The starting design was a 92-residue helical minibinder set against a MarR family winged helix-turn-helix transcriptional regulator from Marivivens. The structures and outcomes described here were all computed, and none was measured in a laboratory.

Target sequence: MASPSVGELMTRFGMAAQLFQTRLEAGLAPYGLTIPQMSVLSHLVALAKPLRVTEIARAVEVGQPAVTKMLTKFENAGWVGFITSAEDRRSKAVVATDNGRKLLAEVQQSIFPTLGGFFSEWKSEDLANFSEYLKKVIQLMDDRPQTNI

Starting design: MPYAGLFHSLGLAMIRSDPENPDGAEAVRRLFRELIEEFEREGADRDTLLALARNFRRIVEEYVATLPPERRERYRGVLEEIEEYERRLERQ

A model of the two together, with the target as the first chain:
Amino acid sequence: MASPSVGELMTRFGMAAQLFQTRLEAGLAPYGLTIPQMSVLSHLVALAKPLRVTEIARAVEVGQPAVTKMLTKFENAGWVGFITSAEDRRSKAVVATDNGRKLLAEVQQSIFPTLGGFFSEWKSEDLANFSEYLKKVIQLMDDRPQTNI
Amino acid sequence: MPYAGLFHSLGLAMIRSDPENPDGAEAVRRLFRELIEEFEREGADRDTLLALARNFRRIVEEYVATLPPERRERYRGVLEEIEEYERRLERQ
């Protein structure tokens, strides 16, 4: 039996990544959300502190005008609020509201059955091995420098 | 990583949706470590890492409070690990 080539591996990886993204987009569509919009909301909820637009834009790697447009949409929907910074009154910080946190939870619960179900027939050992290999792939593809001493 | 917060929050929510899973506490521990490592690798400052860890612990504590007492003990180790990480940052 011949081992798979690196070219075959990369083809399968690319197809799997694209299909995963497509499934995530489909799960978000009923909520009128794109993946970048979900990422912004998730970031705000995960940090649970006010963030400036520049900090959000840098963290999700999206331009400030696009982030501002997303945040305006979120404010109109009641998912975020703007707070005037005590340190710089010209600068506004953004915080997720209770409704924003509830929306995120609802979206997550809508997505779970689809994403988790794909692996329901897998043995625990196979899941563990696959997870470990994905971790290695992420590390290899991530070319960001790490602090060394 | 632009989507790290999104994917880790999904992972935590999926763990919480299966309260009968005997491996849930260890899965939460791995998820916490991976989340912290990712933000550290991105160069997140001390205050950001502290806020992240505190919020993660709060979510886990809220979940654990919904569990029968015998299952709560499974999570003592991971909660202590998160708290120790927070203390380490606070000493800086």
């Amino acid at each position: 039996m011949a081992s798979p080539s690196v070219g075959e591996l990369m083809t399968r990886f690319g197809m799997a990544a694209q299909l995963f993204q497509t499934r995530l987009e489909a799960g978000l569509a009923p909520y009128g959300l794109t993946i970048p919009q979900m990422s912004v909301l998730s970031h705000l909820v995960a940090l649970a502190k006010p963030l400036r637009v520049t900090e959000i834009a840098r963290a999700v790697e999206v331009g400030q005008p696009a982030v501002t447009k997303m945040l305006t949409k979120f404010e109109n929907a009641g998912w975020v609020g703007f707070i005037t910074s005590a340190e710089d009154r010209r600068s506004k910080a953004v915080v997720a509201t209770d409704n924003g946190r509830k929306l995120l939870a609802e979206v997550q619960q809508s997505i779970f059955p689809t994403l988790g179900g794909f692996f329901s027939e897998w043995k625990s050992e196979d899941l563990a091995n696959f997870s470990e290999y994905l971790k290695k792939v992420i590390q290899l593809m991530d070319d960001r420098p790490q602090t060394n001493i | 990583m632009p989507y790290a917060g999104l994917f880790h929050s999904l992972g935590l929510a999926m763990i919480r949706s299966d309260p009968e899973n005997p491996d849930g506490a260890e899965a939460v521990r791995r998820l916490f470590r991976e989340l912290i490592e990712e933000f550290e690798r991105e160069g997140a400052d001390r205050d950001t890492l502290l806020a992240l860890a505190r919020n993660f612990r709060r979510i886990v504590e809220e979940y654990v409070a919904t569990l029968p007492p015998e299952r709560r003990e499974r999570y003592r180790g991971v909660l202590e690990e998160i708290e120790e990480y927070e203390r380490r940052l606070e000493r800086q």

The binder's opening loop lay along the target's Ile35, Ser39, Val60 and Glu61. Its first helix set Leu6 against the target's Met38 and Ser42, Phe7 against Phe20, and Leu10, Ala13, Met14 and Ser17 around Phe112. The second helix reached the target's His43 and formed salt bridges with Asp142 and Arg144, while the third covered the target's stretch from Val45 to Lys49.

The first step, Phe39Met in the binder's second helix, ranked lower than the starting design. The phenylalanine had rested against the target's His43, which methionine only grazed, and the binder's Thr48 lost contact with the target's Leu47. A flat ring probably offered histidine a better surface than a flexible chain did.

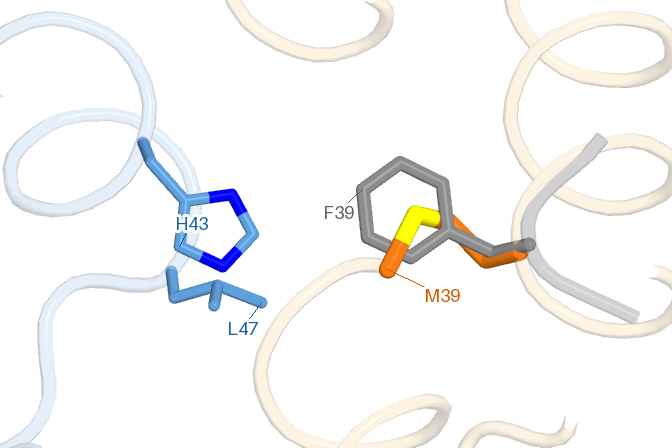
Phe39Met beside the target's His43 and Leu47, with the old side chain gray, the new one orange and target residues blue. Dashes in these pictures mark polar contacts in a single prediction; a bond that most other predictions lack is treated as absent in the text.

Ala51Ser, in the third helix, was predicted to stabilize the complex. Alanine had simply touched the target's Lys49. Serine kept that contact and added hydrogen bonding to the backbone of the target's Leu47 and Ala48. A hydroxyl adds little bulk, which likely let it reach the backbone without crowding it. This became the best design so far.

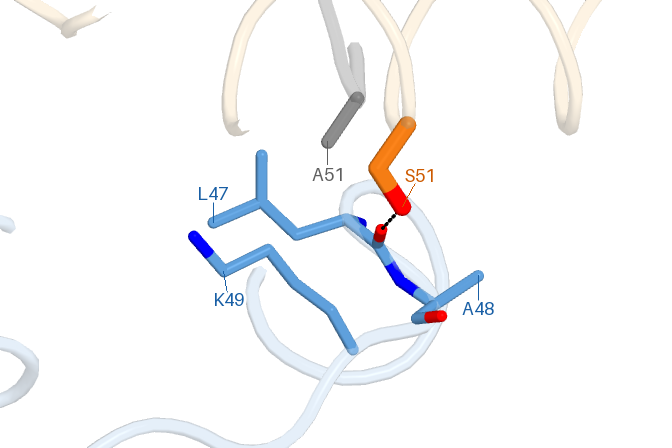
Ala51Ser with the target's Leu47, Ala48 and Lys49.

One helical turn along, Asn55Met ranked far lower than the best design so far. Asparagine had hydrogen-bonded to the backbone of the target's Val45 and Ala46 while touching Ala48. The variant could not be placed reliably on the target, so its contacts were unknown, but methionine has no amide with which to replace those bonds.

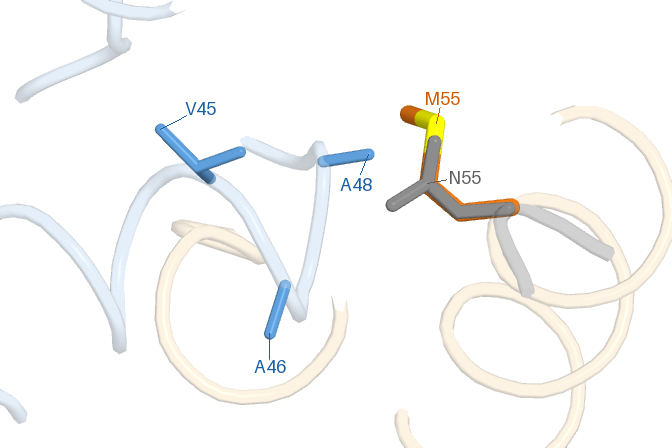
Asn55Met overlaid on the earlier design's pose, near the target's Val45, Ala46 and Ala48.

Met14Phe, in the first helix, left the ranking about where it was. Methionine had touched the target's Phe112, and the new ring reached Leu115 as well. Elsewhere, the binder's Arg58 came near the target's similarly charged Arg101. The wider hydrophobic contact brought no net gain, and Met14 stayed.

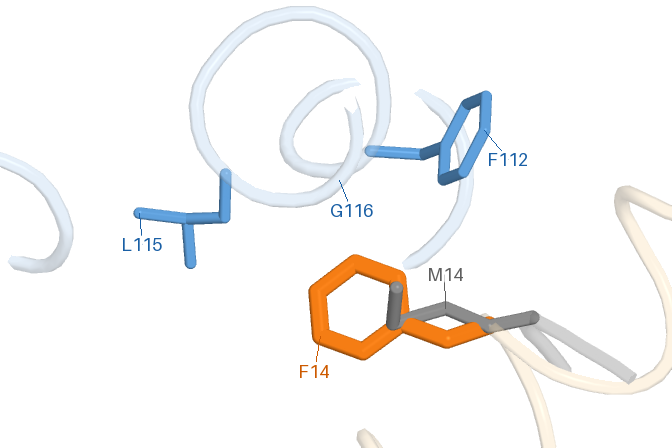
Met14Phe among the target's Phe112, Leu115 and Gly116.

The next step combined Met14Tyr with Arg41Phe and ranked about level with the best design so far. Tyrosine lay against the target's Phe112 and Gly116. In the second helix, Arg41 had formed a salt bridge with the target's Asp142 while sitting close to the positive Arg144. Phenylalanine gave up both the attraction and the repulsion, resting instead on the target's Arg144 and Gln146. The separate effects of the mutations could not be told apart, and neither was kept.

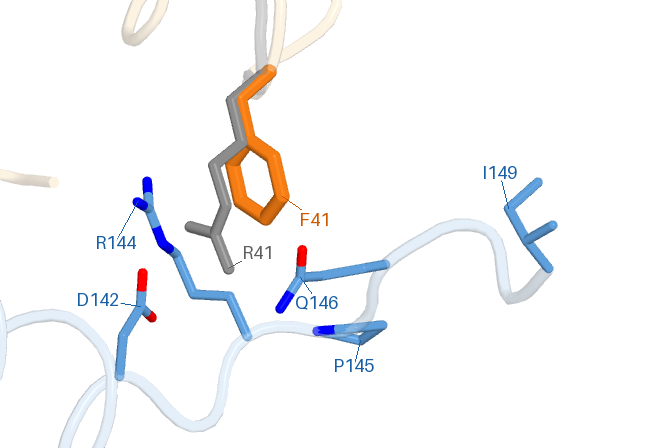
Arg41Phe near the target's Asp142, Arg144 and Gln146.

Arg41His, tried alone, also made no real difference to the ranking. Histidine exchanged the arginine's charged contacts for a contact with the target's Gln146. The salt bridge therefore seemed dispensable, although Arg41 remained in the design.

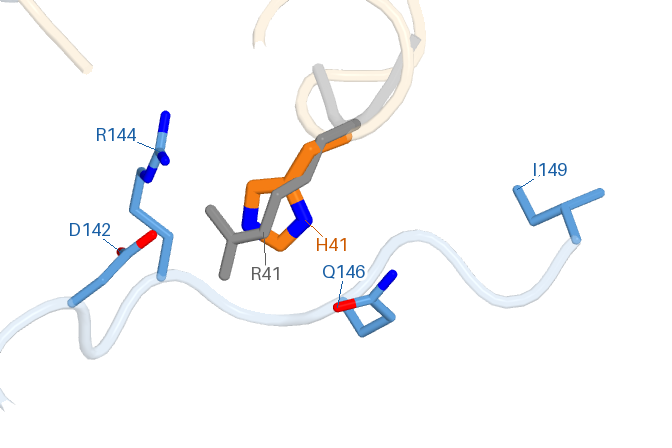
Arg41His with the target's Asp142, Arg144 and Gln146.

Asn55Arg was predicted to destabilize the complex severely. As with methionine, no trustworthy binding arrangement emerged. Arginine can donate hydrogen bonds, but it is much longer than asparagine and carries a charge. Together, the replacements suggested that the backbone of the target's Val45 and Ala46 called for a short polar side chain.

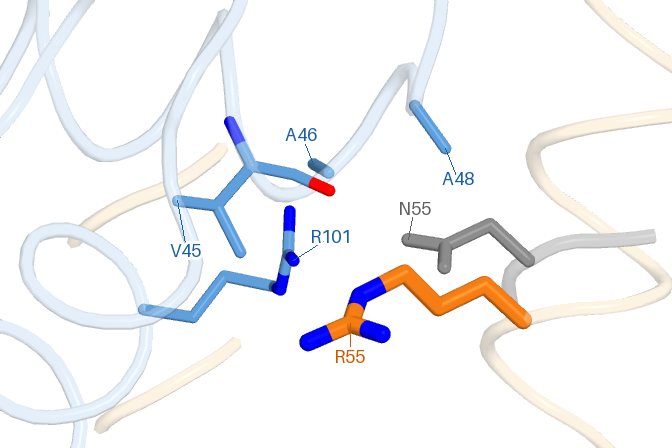
Asn55Arg near the target's Val45, Ala46, Ala48 and Arg101.

With Leu52Ser, also in the third helix, the design ranked lower. Leucine had covered the target's Ala46 and Leu47, whereas serine touched Leu47 and hydrogen-bonded to the Ala46 backbone, a bond that the binder's Asn55 now lost. Other binder residues shifted too: Phe39 moved from the target's His43 to Ala46, and Glu42 traded its salt bridge with Arg144 for a hydrogen bond to His43. The leucine's nonpolar bulk probably mattered more than the new polar contacts.

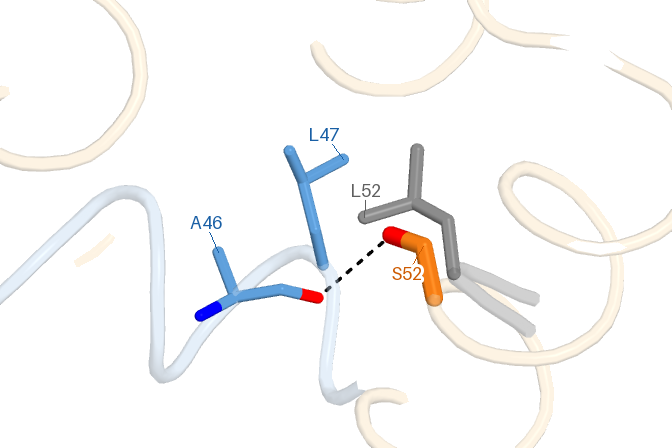
Leu52Ser against the target's Ala46 and Leu47.

Pro2Arg and Tyr63Trp together ranked higher and were both carried forward. In the opening loop, arginine preserved the proline's backbone hydrogen bond to the target's Ser39 and its contacts with Val60 and Glu61, and added a hydrogen bond to the Glu61 backbone. The binder's Leu6 also gained contact with the target's Ser39. Position 63, in the third helix, had no lasting contact with the target before or after. The added bond was a plausible source of the gain, but an effect of tryptophan on the binder's own fold could not be excluded.

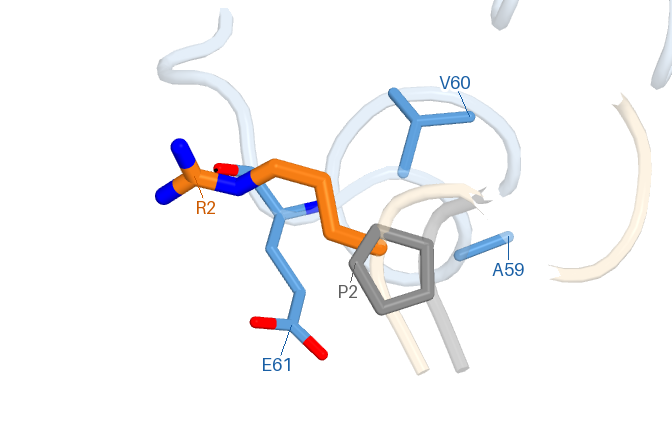
Pro2Arg beside the target's Ala59, Val60 and Glu61.

Changing the same loop with Arg2Asn and Tyr3Phe sent the design far down the ranking. Asparagine kept the link to the target's Ser39 but bonded to the backbone of Ala59 in place of Glu61. Tyrosine had touched the target's Ile35 and Ser39, while phenylalanine, lacking the hydroxyl, touched only Ile35. The binder's Met1 gained contact with the target's Pro36, and Leu10 lost contact with Gln108. These modest shifts did not clearly explain so large a drop, and neither mutation was tested alone.

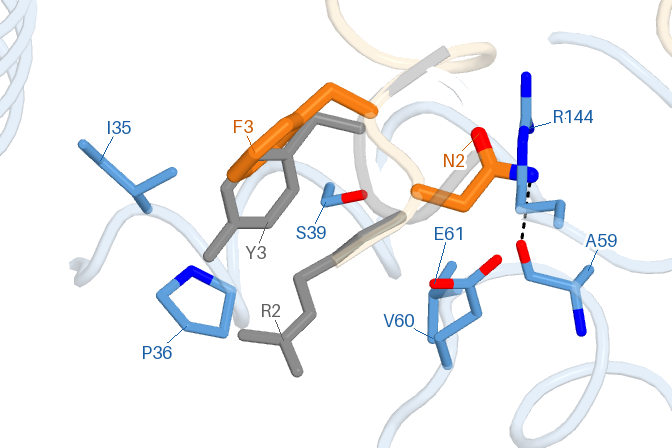
Arg2Asn and Tyr3Phe near the target's Ile35, Ser39, Ala59 and Glu61.

The charge reversal Arg41Glu was predicted to destabilize the complex. The salt bridge with the target's Asp142 disappeared, glutamate found no steady partner, and the binder's Leu6 came away from the target's Ser39. Since histidine had dropped the same bridge without penalty, its loss alone was an unlikely explanation.

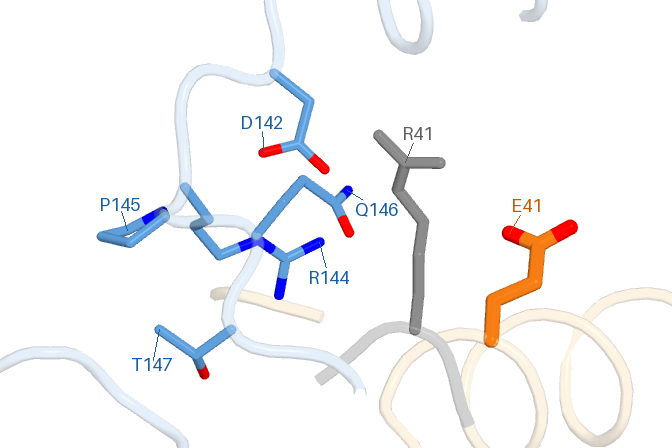
Arg41Glu near the target's Asp142, Arg144 and Gln146.

Arg41Tyr likewise ranked below the best design so far. In place of the salt bridge, the ring made only glancing contact with the target's Arg144 and Pro145. The binder's Leu10 also lost the target's Gln108, and Thr48 lost Leu47. Those distant changes may have contributed, though why tyrosine would cause them was unclear.

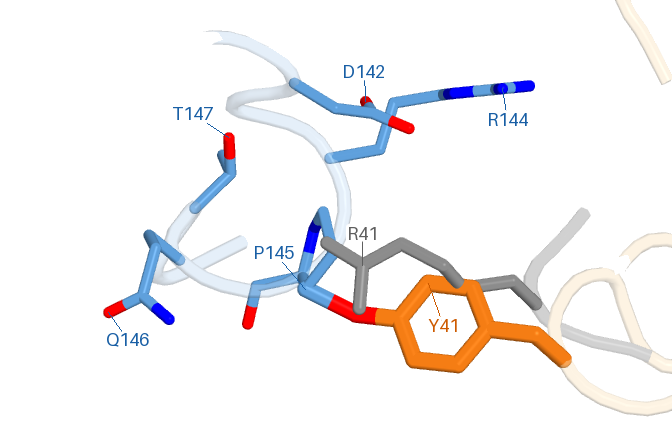
Arg41Tyr alongside the target's Asp142, Arg144 and Pro145.

Gly5Thr, in the first helix, ranked higher. Glycine, with no side chain, had merely brushed the target's Ser42. Threonine hydrogen-bonded to both the backbone and the side chain of the target's His43 and fitted against His43 and Ala46. Its hydroxyl and methyl groups apparently suited this partly polar, partly nonpolar space. The gain came even though the binder's Glu38 now sat near the target's negative Asp142, and the variant became the best design so far.

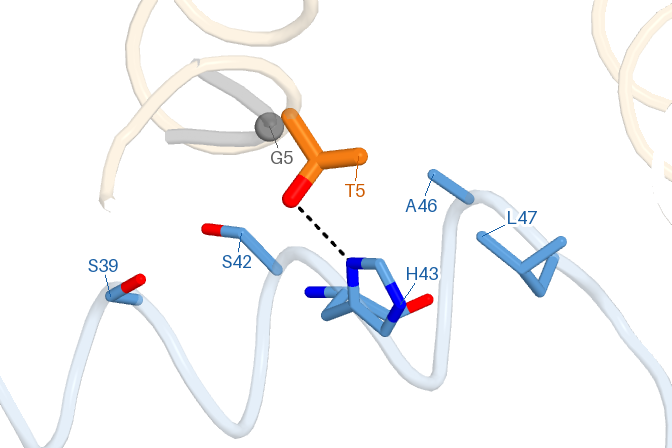
Gly5Thr with the target's Ser42, His43 and Ala46.

Pairing Arg2Lys with Phe39Met produced no appreciable change in rank. Lysine reproduced the arginine's contacts with the target's Ser39, Val60 and Glu61. Methionine only skimmed the target's His43 and Leu47, where phenylalanine had sat snugly, and the binder's Thr5 lost its bond to the His43 backbone, while Ser51 regained one to the target's Ala48 backbone. Phe39Met had ranked lower on its own, so either lysine or the mutations adopted since may have offset it. The pair was not kept.

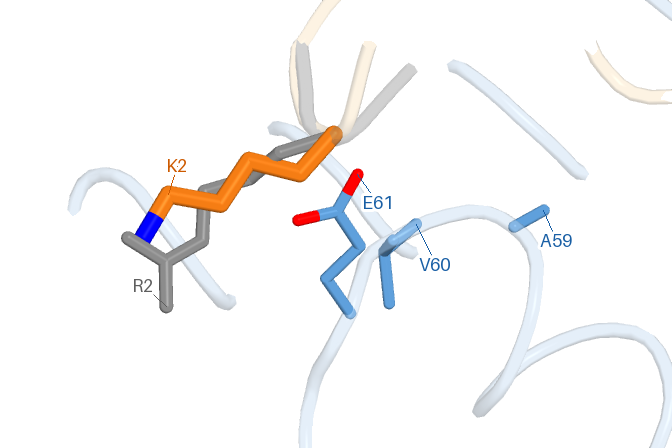
Arg2Lys next to the target's Ala59, Val60 and Glu61.

Shortening a first-helix side chain with Leu10Val was predicted to destabilize the complex. Leucine had nestled against the target's Gln108 and Phe112, but valine made only faint contact with these and with Met38 and Leu115. The binder's Thr5 also lost its bond to the side chain of the target's His43. Valine was probably too short to fill the space, and its branching near the backbone is less favorable in a helix.

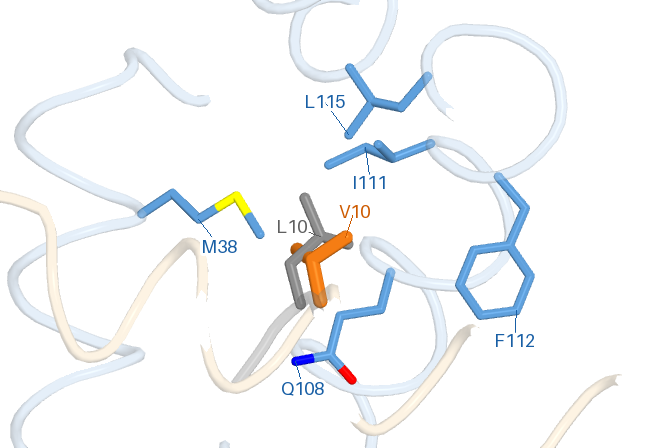
Leu10Val among the target's Met38, Gln108, Phe112 and Leu115.

Arg41Asp ranked about the same as the best design so far and was not adopted. Aspartate lost the salt bridge with the target's Asp142 and made no persistent contact in its place. Glutamate had done likewise yet ranked lower, albeit before Thr5 was introduced. The contacts did not account for the difference, and no simple charge rule fitted this position.

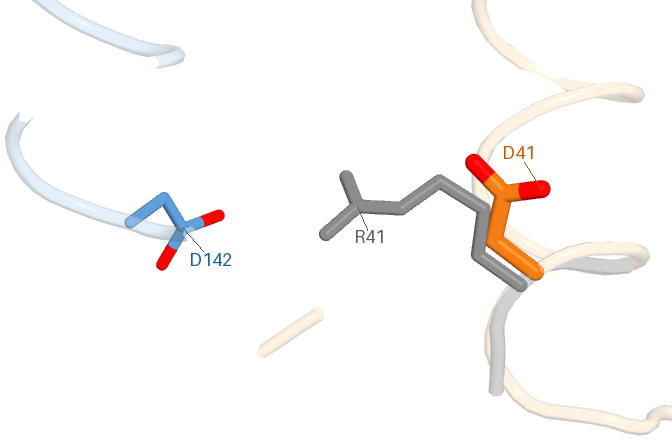
Arg41Asp and the target's Asp142.

Thr5Glu with Ser9Arg, both in the first helix, was predicted to destabilize the complex greatly. Glutamate still touched the target's His43 and Ala46, but its hydrogen bonding moved from His43 to Ser42. Arginine gave up the serine's hydrogen bond to the target's Gln108, bonding to Ser42 as well and leaning on Leu104 and Gln108. Despite some new contacts elsewhere, the binder's Arg2 lost its backbone bond to the target's Ser39, Phe7 lost Leu24, and Phe39 lost Leu47. Long charged side chains may have pushed the helix out of place, though neither mutation could be blamed individually.

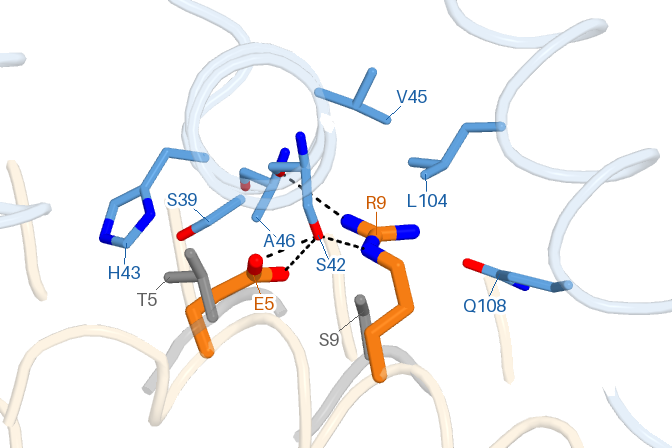
Thr5Glu and Ser9Arg around the target's Ser42, His43, Ala46 and Gln108.

The best design overall carried Pro2Arg, Gly5Thr, Ala51Ser and Tyr63Trp. It ranked far higher than the starting design, and its interface was predicted with confidence.

Final design: MRYATLFHSLGLAMIRSDPENPDGAEAVRRLFRELIEEFEREGADRDTLLSLARNFRRIVEEWVATLPPERRERYRGVLEEIEEYERRLERQ

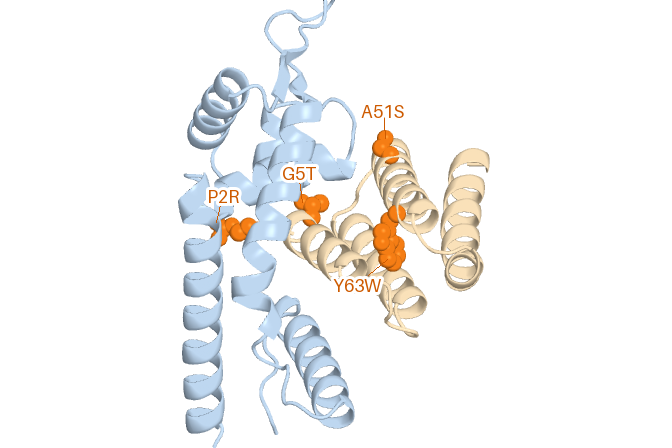
The final complex, with the target pale blue, the binder pale orange and the side chains that differ from the start as orange spheres.

Against this target, the predictions favored compact polar side chains facing the stretch from His43 to Lys49: threonine at binder position 5, serine at 51 and asparagine at 55. They favored nonpolar bulk alongside these, with Leu52 over the target's Ala46 and Leu47, Leu10 against Gln108 and Phe112, and, less firmly, Phe39 against His43. In the binder's opening loop they supported Arg2, or possibly lysine, together with Tyr3, although that evidence came only from paired mutations, as did the support for Trp63.

The predictions argued against long side chains at binder position 55, shrinking Leu10 or Leu52, the combination of Asn2 and Phe3, and large charged residues at 5 and 9 together. Aromatic rings at 14 offered no advantage, and no replacement tried at 41 improved on arginine. The clearest predicted gains came from adding a small hydroxyl side chain where glycine or alanine had left room near the target's backbone, while keeping the surrounding hydrophobic contacts intact.